# Minibinder design against a Niallia putative minor capsid protein

Target, a putative minor capsid protein from Niallia (possibly one domain of it): MVKVKPIPKKVLPHSIEYERYSGEGRNGPTYDMAITVNNVRIEPTSEKVVDSNGEQIQLKSKLFIDAVNSAPTVHLKEKSIVHFNGNDYYIQSVAPFYANSSMVHHWELRLI

Starting minibinder: NLDYLSDEEIMRRIKDFVYEINGGEIILDDETFEKVLEYFSSLGIPEERILKGFVLLNSYVYSHQ

Backbone model:
């Protein structure tokens, strides 16, 4: 049996500003008020993904959020904006990772 | 000269180390994490590469259902 432990805070040294995508407005997408999320890990990647149109997209970063040690808990949604170090990123995908329960252990997000 | 190792290869080496020191179990607690840092730093691997490997190991162990 794997003993389930949160990702250590030392591995999660970053803070982001998170704006949840709320829908399409008259003049483009709309977002909820920004929330600071502490104890996350954001790091560059060279990974590429294929979008719904069959076009290859270069990811900019991956974002790791731990269900226990990252705070506050927010509703993670595709198309949302992540701000870090003066850069803006859009969430391309949200992958939940589970241990031996229905509760999420952590999330891995692909940012474009 | 360990700069040639990919992040995935570092993660796999961390996994093997964790498996060995915990008697054949993958335990990712704070004590194990500190042992990982100590050992891989002694091999000359930069701390940031070790931290990245450890977070990737968490994703590997707790795979998406």
């Amino acid at each position: 049996m794997v003993k389930v432990k949160p990702i250590p805070k030392k591995v999660l040294p970053h803070s982001i500003e998170y704006e949840r995508y709320s829908g399409e407005g008259r003049n483009g997408p709309t977002y909820d008020m920004a929330i600071t999320v502490n104890n996350v890990r954001i790091e560059p990647t060279s990974e590429k993904v294929v979008d719904s149109n069959g076009e290859q997209i270069q990811l900019k970063s991956k974002l790791f959020i731990d269900a226990v040690n990252s705070a506050p808990t927010v509703h993670l949604k595709e198309k949302s904006i992540v701000h870090f170090n003066g850069n803006d990123y859009y969430i391309q995908s949200v992958a939940p990772f589970y241990a031996n329960s229905s509760m999420v252990h952590h999330w891995e997000l692909r940012l474009i | 000269n360990l700069d040639y190792l990919s992040d995935e290869e570092i993660m796999r080496r961390i996994k093997d180390f964790v498996y060995e020191i915990n008697g054949g179990e993958i335990i990712l607690d704070d004590e194990t994490f500190e042992k990982v840092l100590e050992y891989f730093s002694s091999l000359g691997i930069p701390e940031e590469r070790i931290l990245k490997g450890f977070v990737l190991l968490n994703s590997y162990v707790y795979s998406h259902q």

Nothing was measured in the lab: structures and outcomes alike are computed predictions.

## Helix 3 and neighboring helix 2

Round 1 made L51A/S59H in the binder's helix 3. Leu51 had grazed target Lys10, Val11 and Arg41, while Ser59 lay against target Phe97 and hydrogen-bonded to His106 and Glu108. Predicted affinity rose, making this design the parent for further changes. Ala51 settled against target Val11, and His59 kept the serine's contacts while reaching target Phe64. Binder Glu34 also gained a salt bridge to target Lys10. Histidine may suit this mixed aromatic and polar patch, though either change could explain the gain.

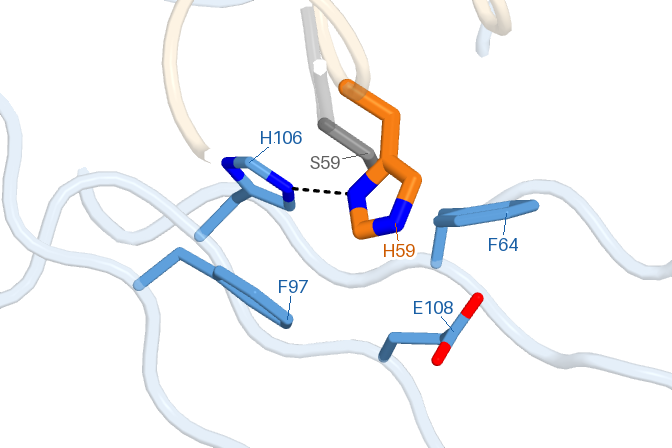
S59H beside target Phe64, Phe97, His106 and Glu108, with the old side chain gray, the new one orange and target residues blue. The close-ups each come from a single predicted structure, whose polar contacts are dashed; a bond that most other predictions lack is treated as absent in the text.

Round 2 tried E38K/V55A. Glu38 had no stable target contact, whereas Val55 rested on target Val11, Arg41 and Phe64. By the model, the variant was more likely to bind, and it became the parent. Lys38 stayed clear of the target, and Ala55 touched only target Val11. A smaller side chain may let helix 3 seat better, although the charge reversal could also have contributed.

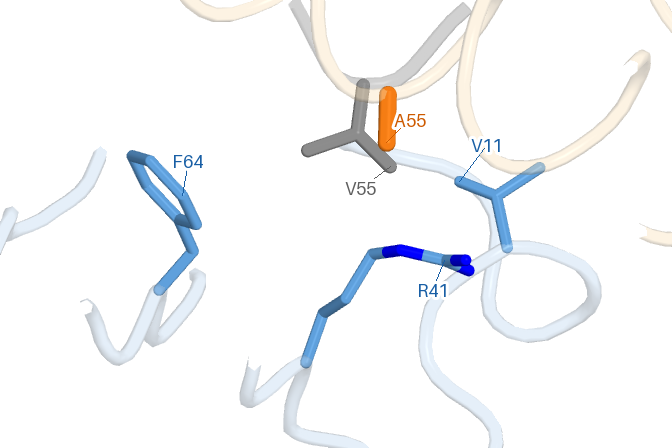
V55A with target Val11, Arg41 and Phe64.

Round 3 combined D30W/H59K. Asp30 had brushed target Pro8 and Lys9, and His59 occupied the target patch of Phe64, Phe97, His106 and Glu108. Predicted affinity fell sharply. The binder could not be placed reliably, leaving its contacts unknown. Lysine may be a poor substitute for the histidine ring, or tryptophan may have been too bulky.

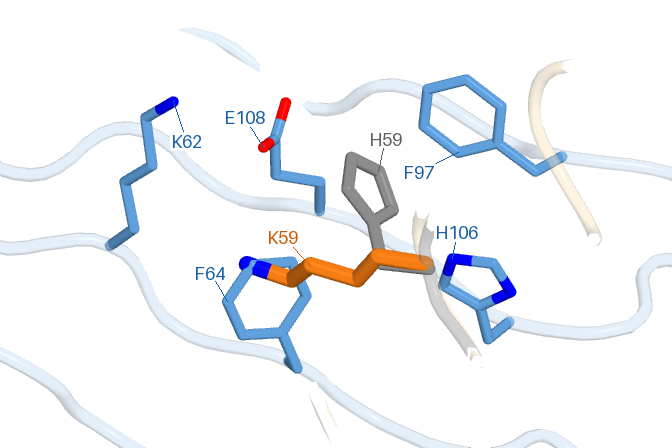
H59K overlaid on the parent's pose, with target Lys62, Phe64, Phe97, His106 and Glu108.

## Along the target's N-terminus

In round 4, G24M/I27V altered the binder loop, where Gly24 skimmed target Met1 and Ile27 leaned on target Lys3 and Lys5. The model judged binding far less likely. Both new residues kept the same partners, so the contacts do not explain the loss.

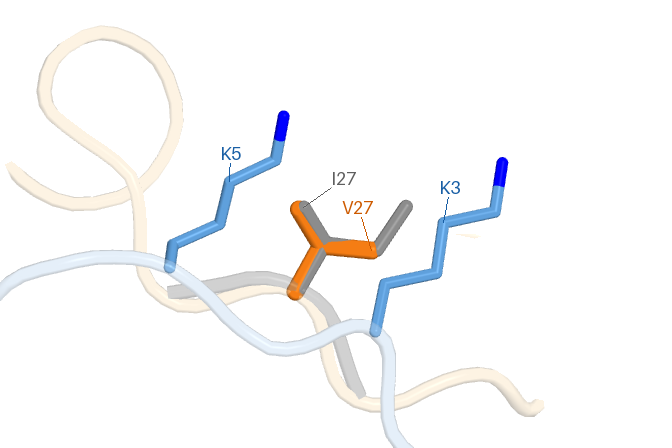
I27V with target Lys3 and Lys5.

Round 5 introduced I26M/Y62N. Ile26 had formed backbone hydrogen bonds with target Met1 and Lys3 and touched Val2. Tyr62 lay against target Val4, Ala99 and His105 and hydrogen-bonded to the Lys5 backbone. A large fall in predicted affinity followed. Met26 preserved the loop contacts, but Asn62 lost target Val4 and Lys5 while gaining a backbone bond to Ala99. Asparagine was probably too short to span these two parts of the target.

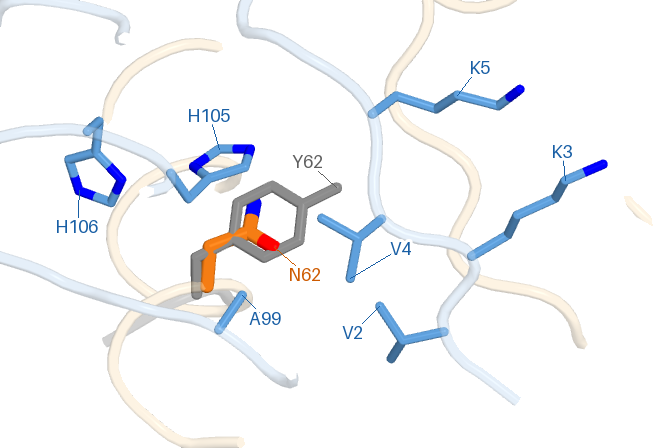
Y62N with target Val2 through Lys5, Ala99, His105 and His106.

## The target's Lys3 to Val11 stretch

Round 6 paired A51L/F54Y. Ala51 had contacted target Val11, and Phe54 covered target Pro8 and Val11. The variant was much less likely to bind, by the model, and had no dependable pose. Restoring leucine may have crowded the helix, or the tyrosine hydroxyl may have suited this nonpolar spot poorly.

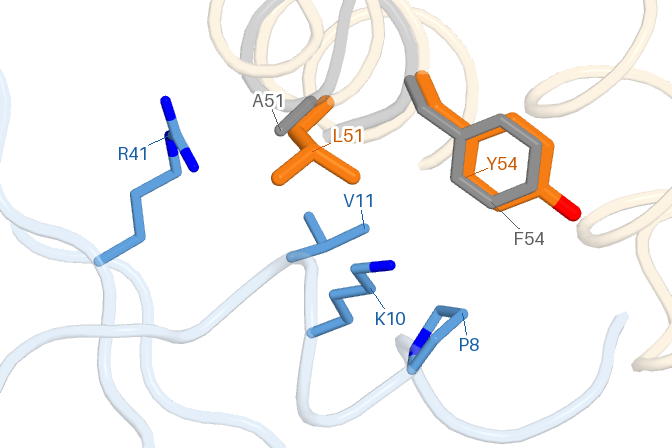
A51L/F54Y with target Pro8, Lys10, Val11 and Arg41.

F33A/Q65K came in round 7. Phe33 had rested on target Lys10 and Val11, while Gln65 only grazed target Val2. Predicted affinity dropped steeply, and the binder's placement became uncertain. Losing the phenyl ring plausibly removed hydrophobic support, though the added lysine was not tested alone.

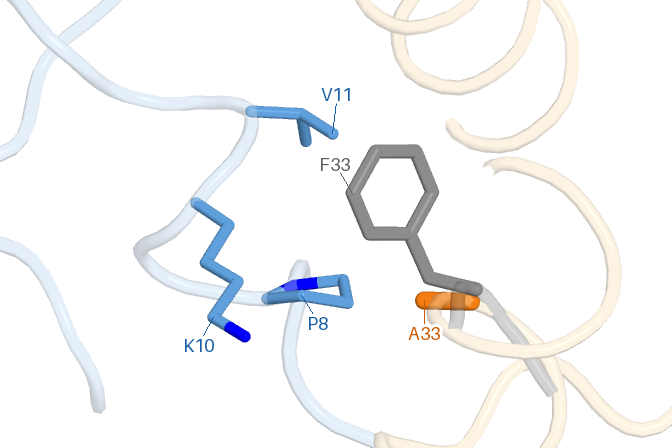
F33A overlaid on the parent's pose, with target Pro8, Lys10 and Val11.

Round 8 made I27S/S63A, replacing an isoleucine against target Lys3 and Lys5 and a serine against target Phe97. Binding became far less likely in the model. Ala63 kept its contact, but Ser27 no longer reached target Lys5. Together with round 4, this suggests that isoleucine's full bulk suits the lysines' hydrocarbon stems, although both rounds carried a second change.

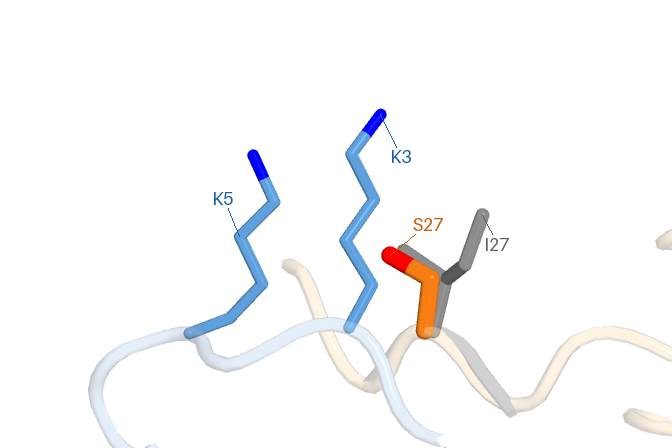
I27S with target Lys3 and Lys5.

Round 9 tested A55G/N58L, at positions touching target Val11 and Ile7, respectively. Predicted affinity fell a long way, and no reliable arrangement emerged. Glycine may have loosened helix 3, or leucine may have fitted poorly where asparagine had been.

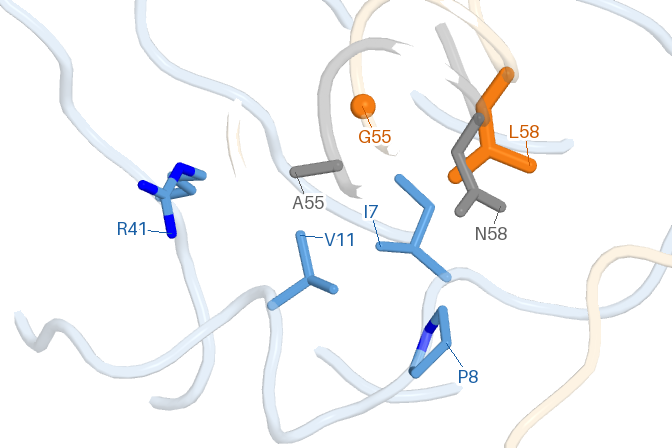
A55G/N58L with target Ile7, Pro8, Val11 and Arg41.

Round 10 brought E25D/Y62H. Glu25 had brushed target Met1, and Tyr62 linked target Val4 and Lys5 with Ala99 and His105. The model rated this design much less likely to bind. Asp25 gained a salt bridge to target Lys3, while His62 retained the packing but lost the hydrogen bond to the target's Lys5 backbone. Asn62 had lost it too, which points to a role for the tyrosine hydroxyl.

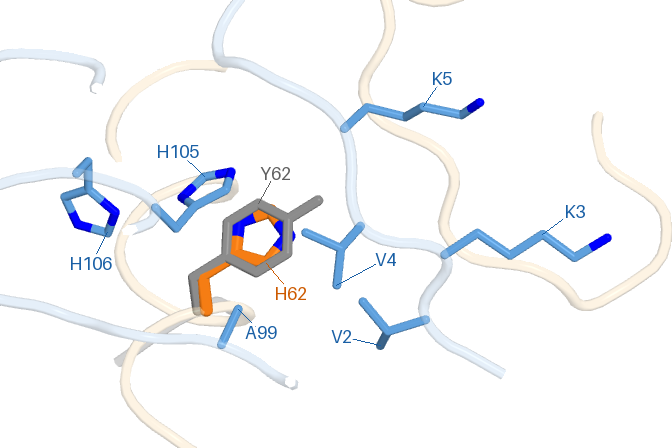
Y62H with target Val2 through Lys5, Ala99, His105 and His106.

## Helix 3 near target Arg41 and Glu43

In round 11, K52H/A55G changed the residues facing target Glu43 and Val11, respectively. Predicted affinity declined steeply, with no trustworthy pose to inspect. Both Gly55 variants had now fared badly, consistent with a need for alanine's methyl group or helix preference. Losing the positive charge near target Glu43 may also have mattered.

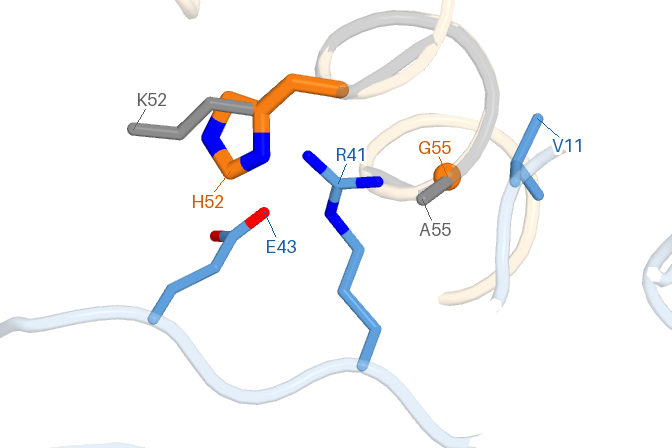
K52H/A55G overlaid on the parent's pose, with target Val11, Arg41 and Glu43.

Round 12 made G53A alone, at a helix 3 position with no lasting target contact. Predicted affinity rose, and this variant replaced the round 2 design as parent. Ala53 also stayed off the target, but binder Lys52 regained a salt bridge to target Glu43 that had lapsed in round 2. Binder Glu48 came close to that same glutamate despite their like charges. Alanine probably helped indirectly by steadying the helix.

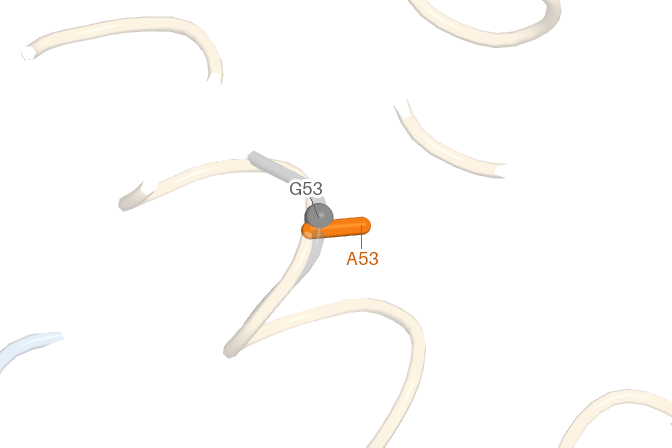
G53A, with no target residue close enough to draw.

Round 13 tried L28Y/K52E. Leu28 had lightly touched target Lys5, Pro6 and Pro8, and Lys52 was paired with target Glu43. By the model, binding was far less likely, and the pose was unresolved. The charge reversal probably turned attraction into repulsion, though the larger loop residue could share the blame.

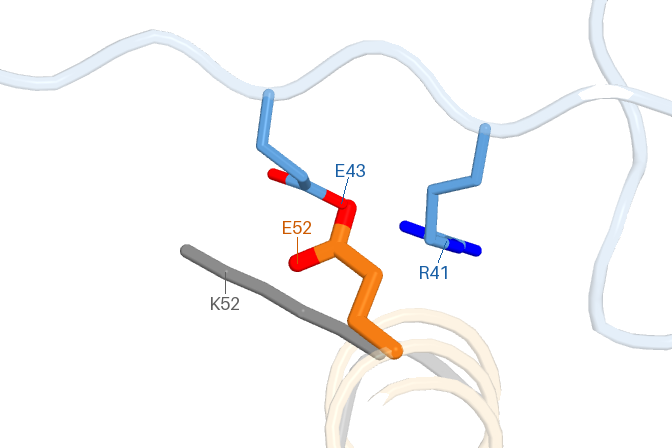
K52E overlaid on the parent's pose, with target Arg41 and Glu43.

Round 14 combined D16A/A55I. Asp16, in helix 1, had no regular target partner, and Ala55 touched target Val11. Predicted affinity fell heavily. Ala16 remained outside the interface, while Ile55 added contacts with target Arg41 and Phe64. However, binder Ala51 lost target Val11, and binder Lys52 lost its salt bridge. The extra bulk may have pushed the helix out of position.

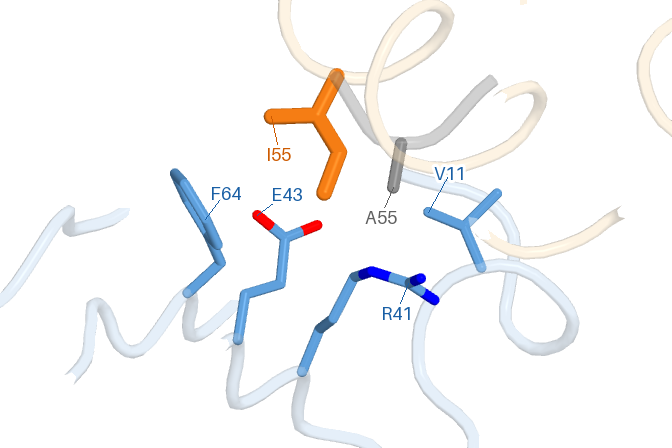
A55I with target Val11, Arg41, Glu43 and Phe64.

## The center of helix 3 and the binder loop

G24V/H59R followed in round 15. Gly24 had skimmed target Met1, while His59 met target Phe64 and Phe97 and hydrogen-bonded to His106 and Glu108. The model found binding much less likely and gave no clear placement. As with lysine, a long cationic side chain may not fit the histidine's site. The loop may also need glycine's flexibility, since both designs replacing Gly24 suffered.

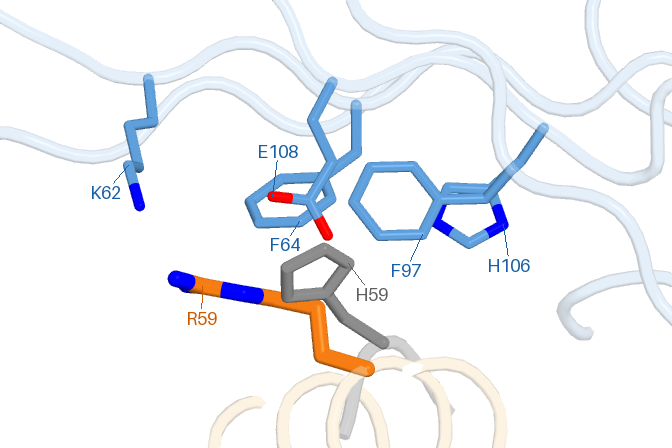
H59R with target Lys62, Phe64, Phe97, His106 and Glu108.

Round 16 made the single change F54V, where the ring had covered target Pro8 and Val11. Predicted affinity plunged, and the binder could not be positioned with confidence. Valine probably could not fill the ring's space, and it is also less suited to a helix.

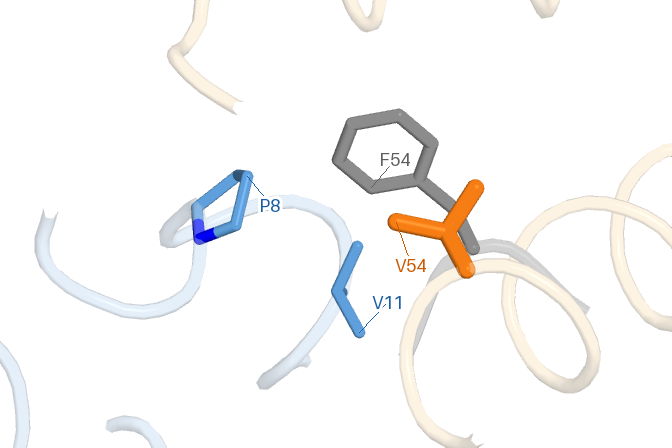
F54V with target Pro8 and Val11.

Round 17 introduced E25L/I26L. Glu25 had grazed target Met1, while Ile26 touched target Val2 and paired its backbone with Met1 and Lys3. Predicted affinity fell, though less severely than in the preceding round. Leu25 pressed against target Met1, and Leu26 kept all the isoleucine's partners. These contacts offer no clear reason for the decline.

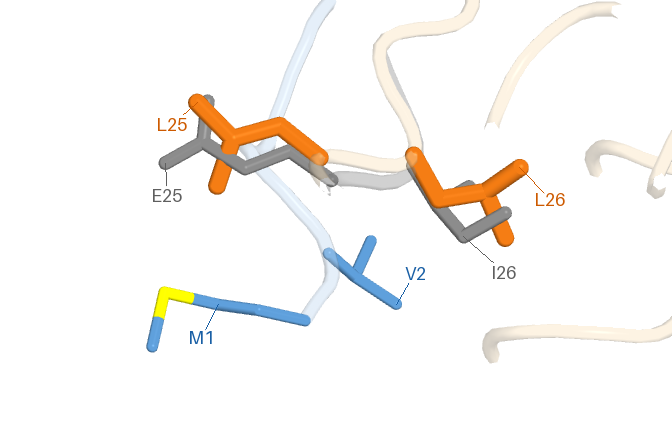
E25L/I26L with target Met1 and Val2.

Round 18 tested A55H alone, replacing the methyl group against target Val11. The variant was far less likely to bind, by the model. His55 reached target Arg41 and Phe64 as well, but binder Ala51 came away from target Val11, and binder Lys52 from target Glu43. As with isoleucine, added contacts here seemed to cost the neighboring residues their fit.

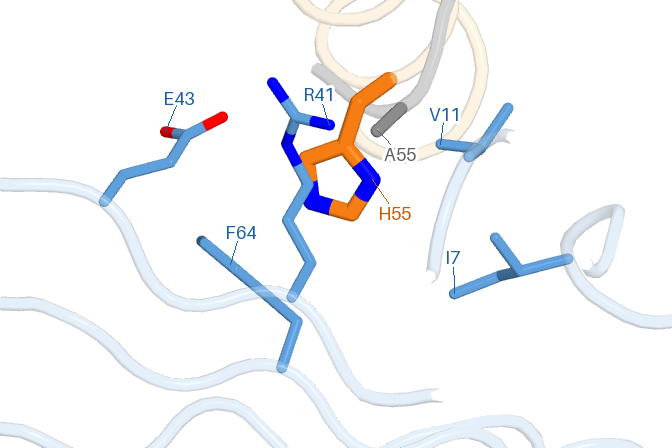
A55H with target Ile7, Val11, Arg41, Glu43 and Phe64.

## The whole interface

The best design came from round 12 and carried E38K/L51A/G53A/V55A/S59H. Its predicted affinity was far above that of the start, and its interface was modelled with confidence.

Final minibinder: NLDYLSDEEIMRRIKDFVYEINGGEIILDDETFEKVLKYFSSLGIPEERIAKAFALLNHYVYSHQ

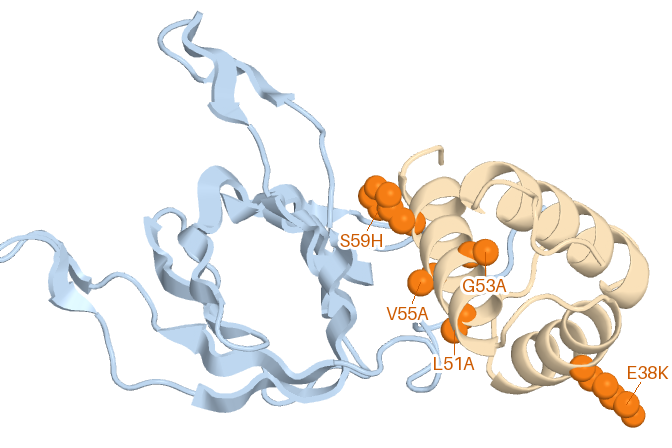
The final complex, with the target pale blue, the binder pale orange and side chains that differ from the start as orange spheres.

The predictions favored a binder whose helix 3 fitted closely over target Pro8 and Val11, with phenylalanine at 54, small alanines at 51 and 55, and a helix-supporting alanine at 53. They favored histidine at 59 for the aromatic and polar patch, tyrosine at 62 to reach the target's Lys5 backbone, and lysine at 52 opposite target Glu43. Outside that helix, binder Ile26 and Ile27 lay along the target's N-terminus, while binder Phe33 and Glu34 supplied packing and a salt bridge at target Lys10.

The predictions disfavored glycine or bulky residues at binder position 55, lysine or arginine at 59, a negative charge at 52, and smaller side chains at 27, 33, 54 or 62. Only G53A, F54V and A55H were tested singly, so the other preferences were inferred from paired changes and modelled contacts.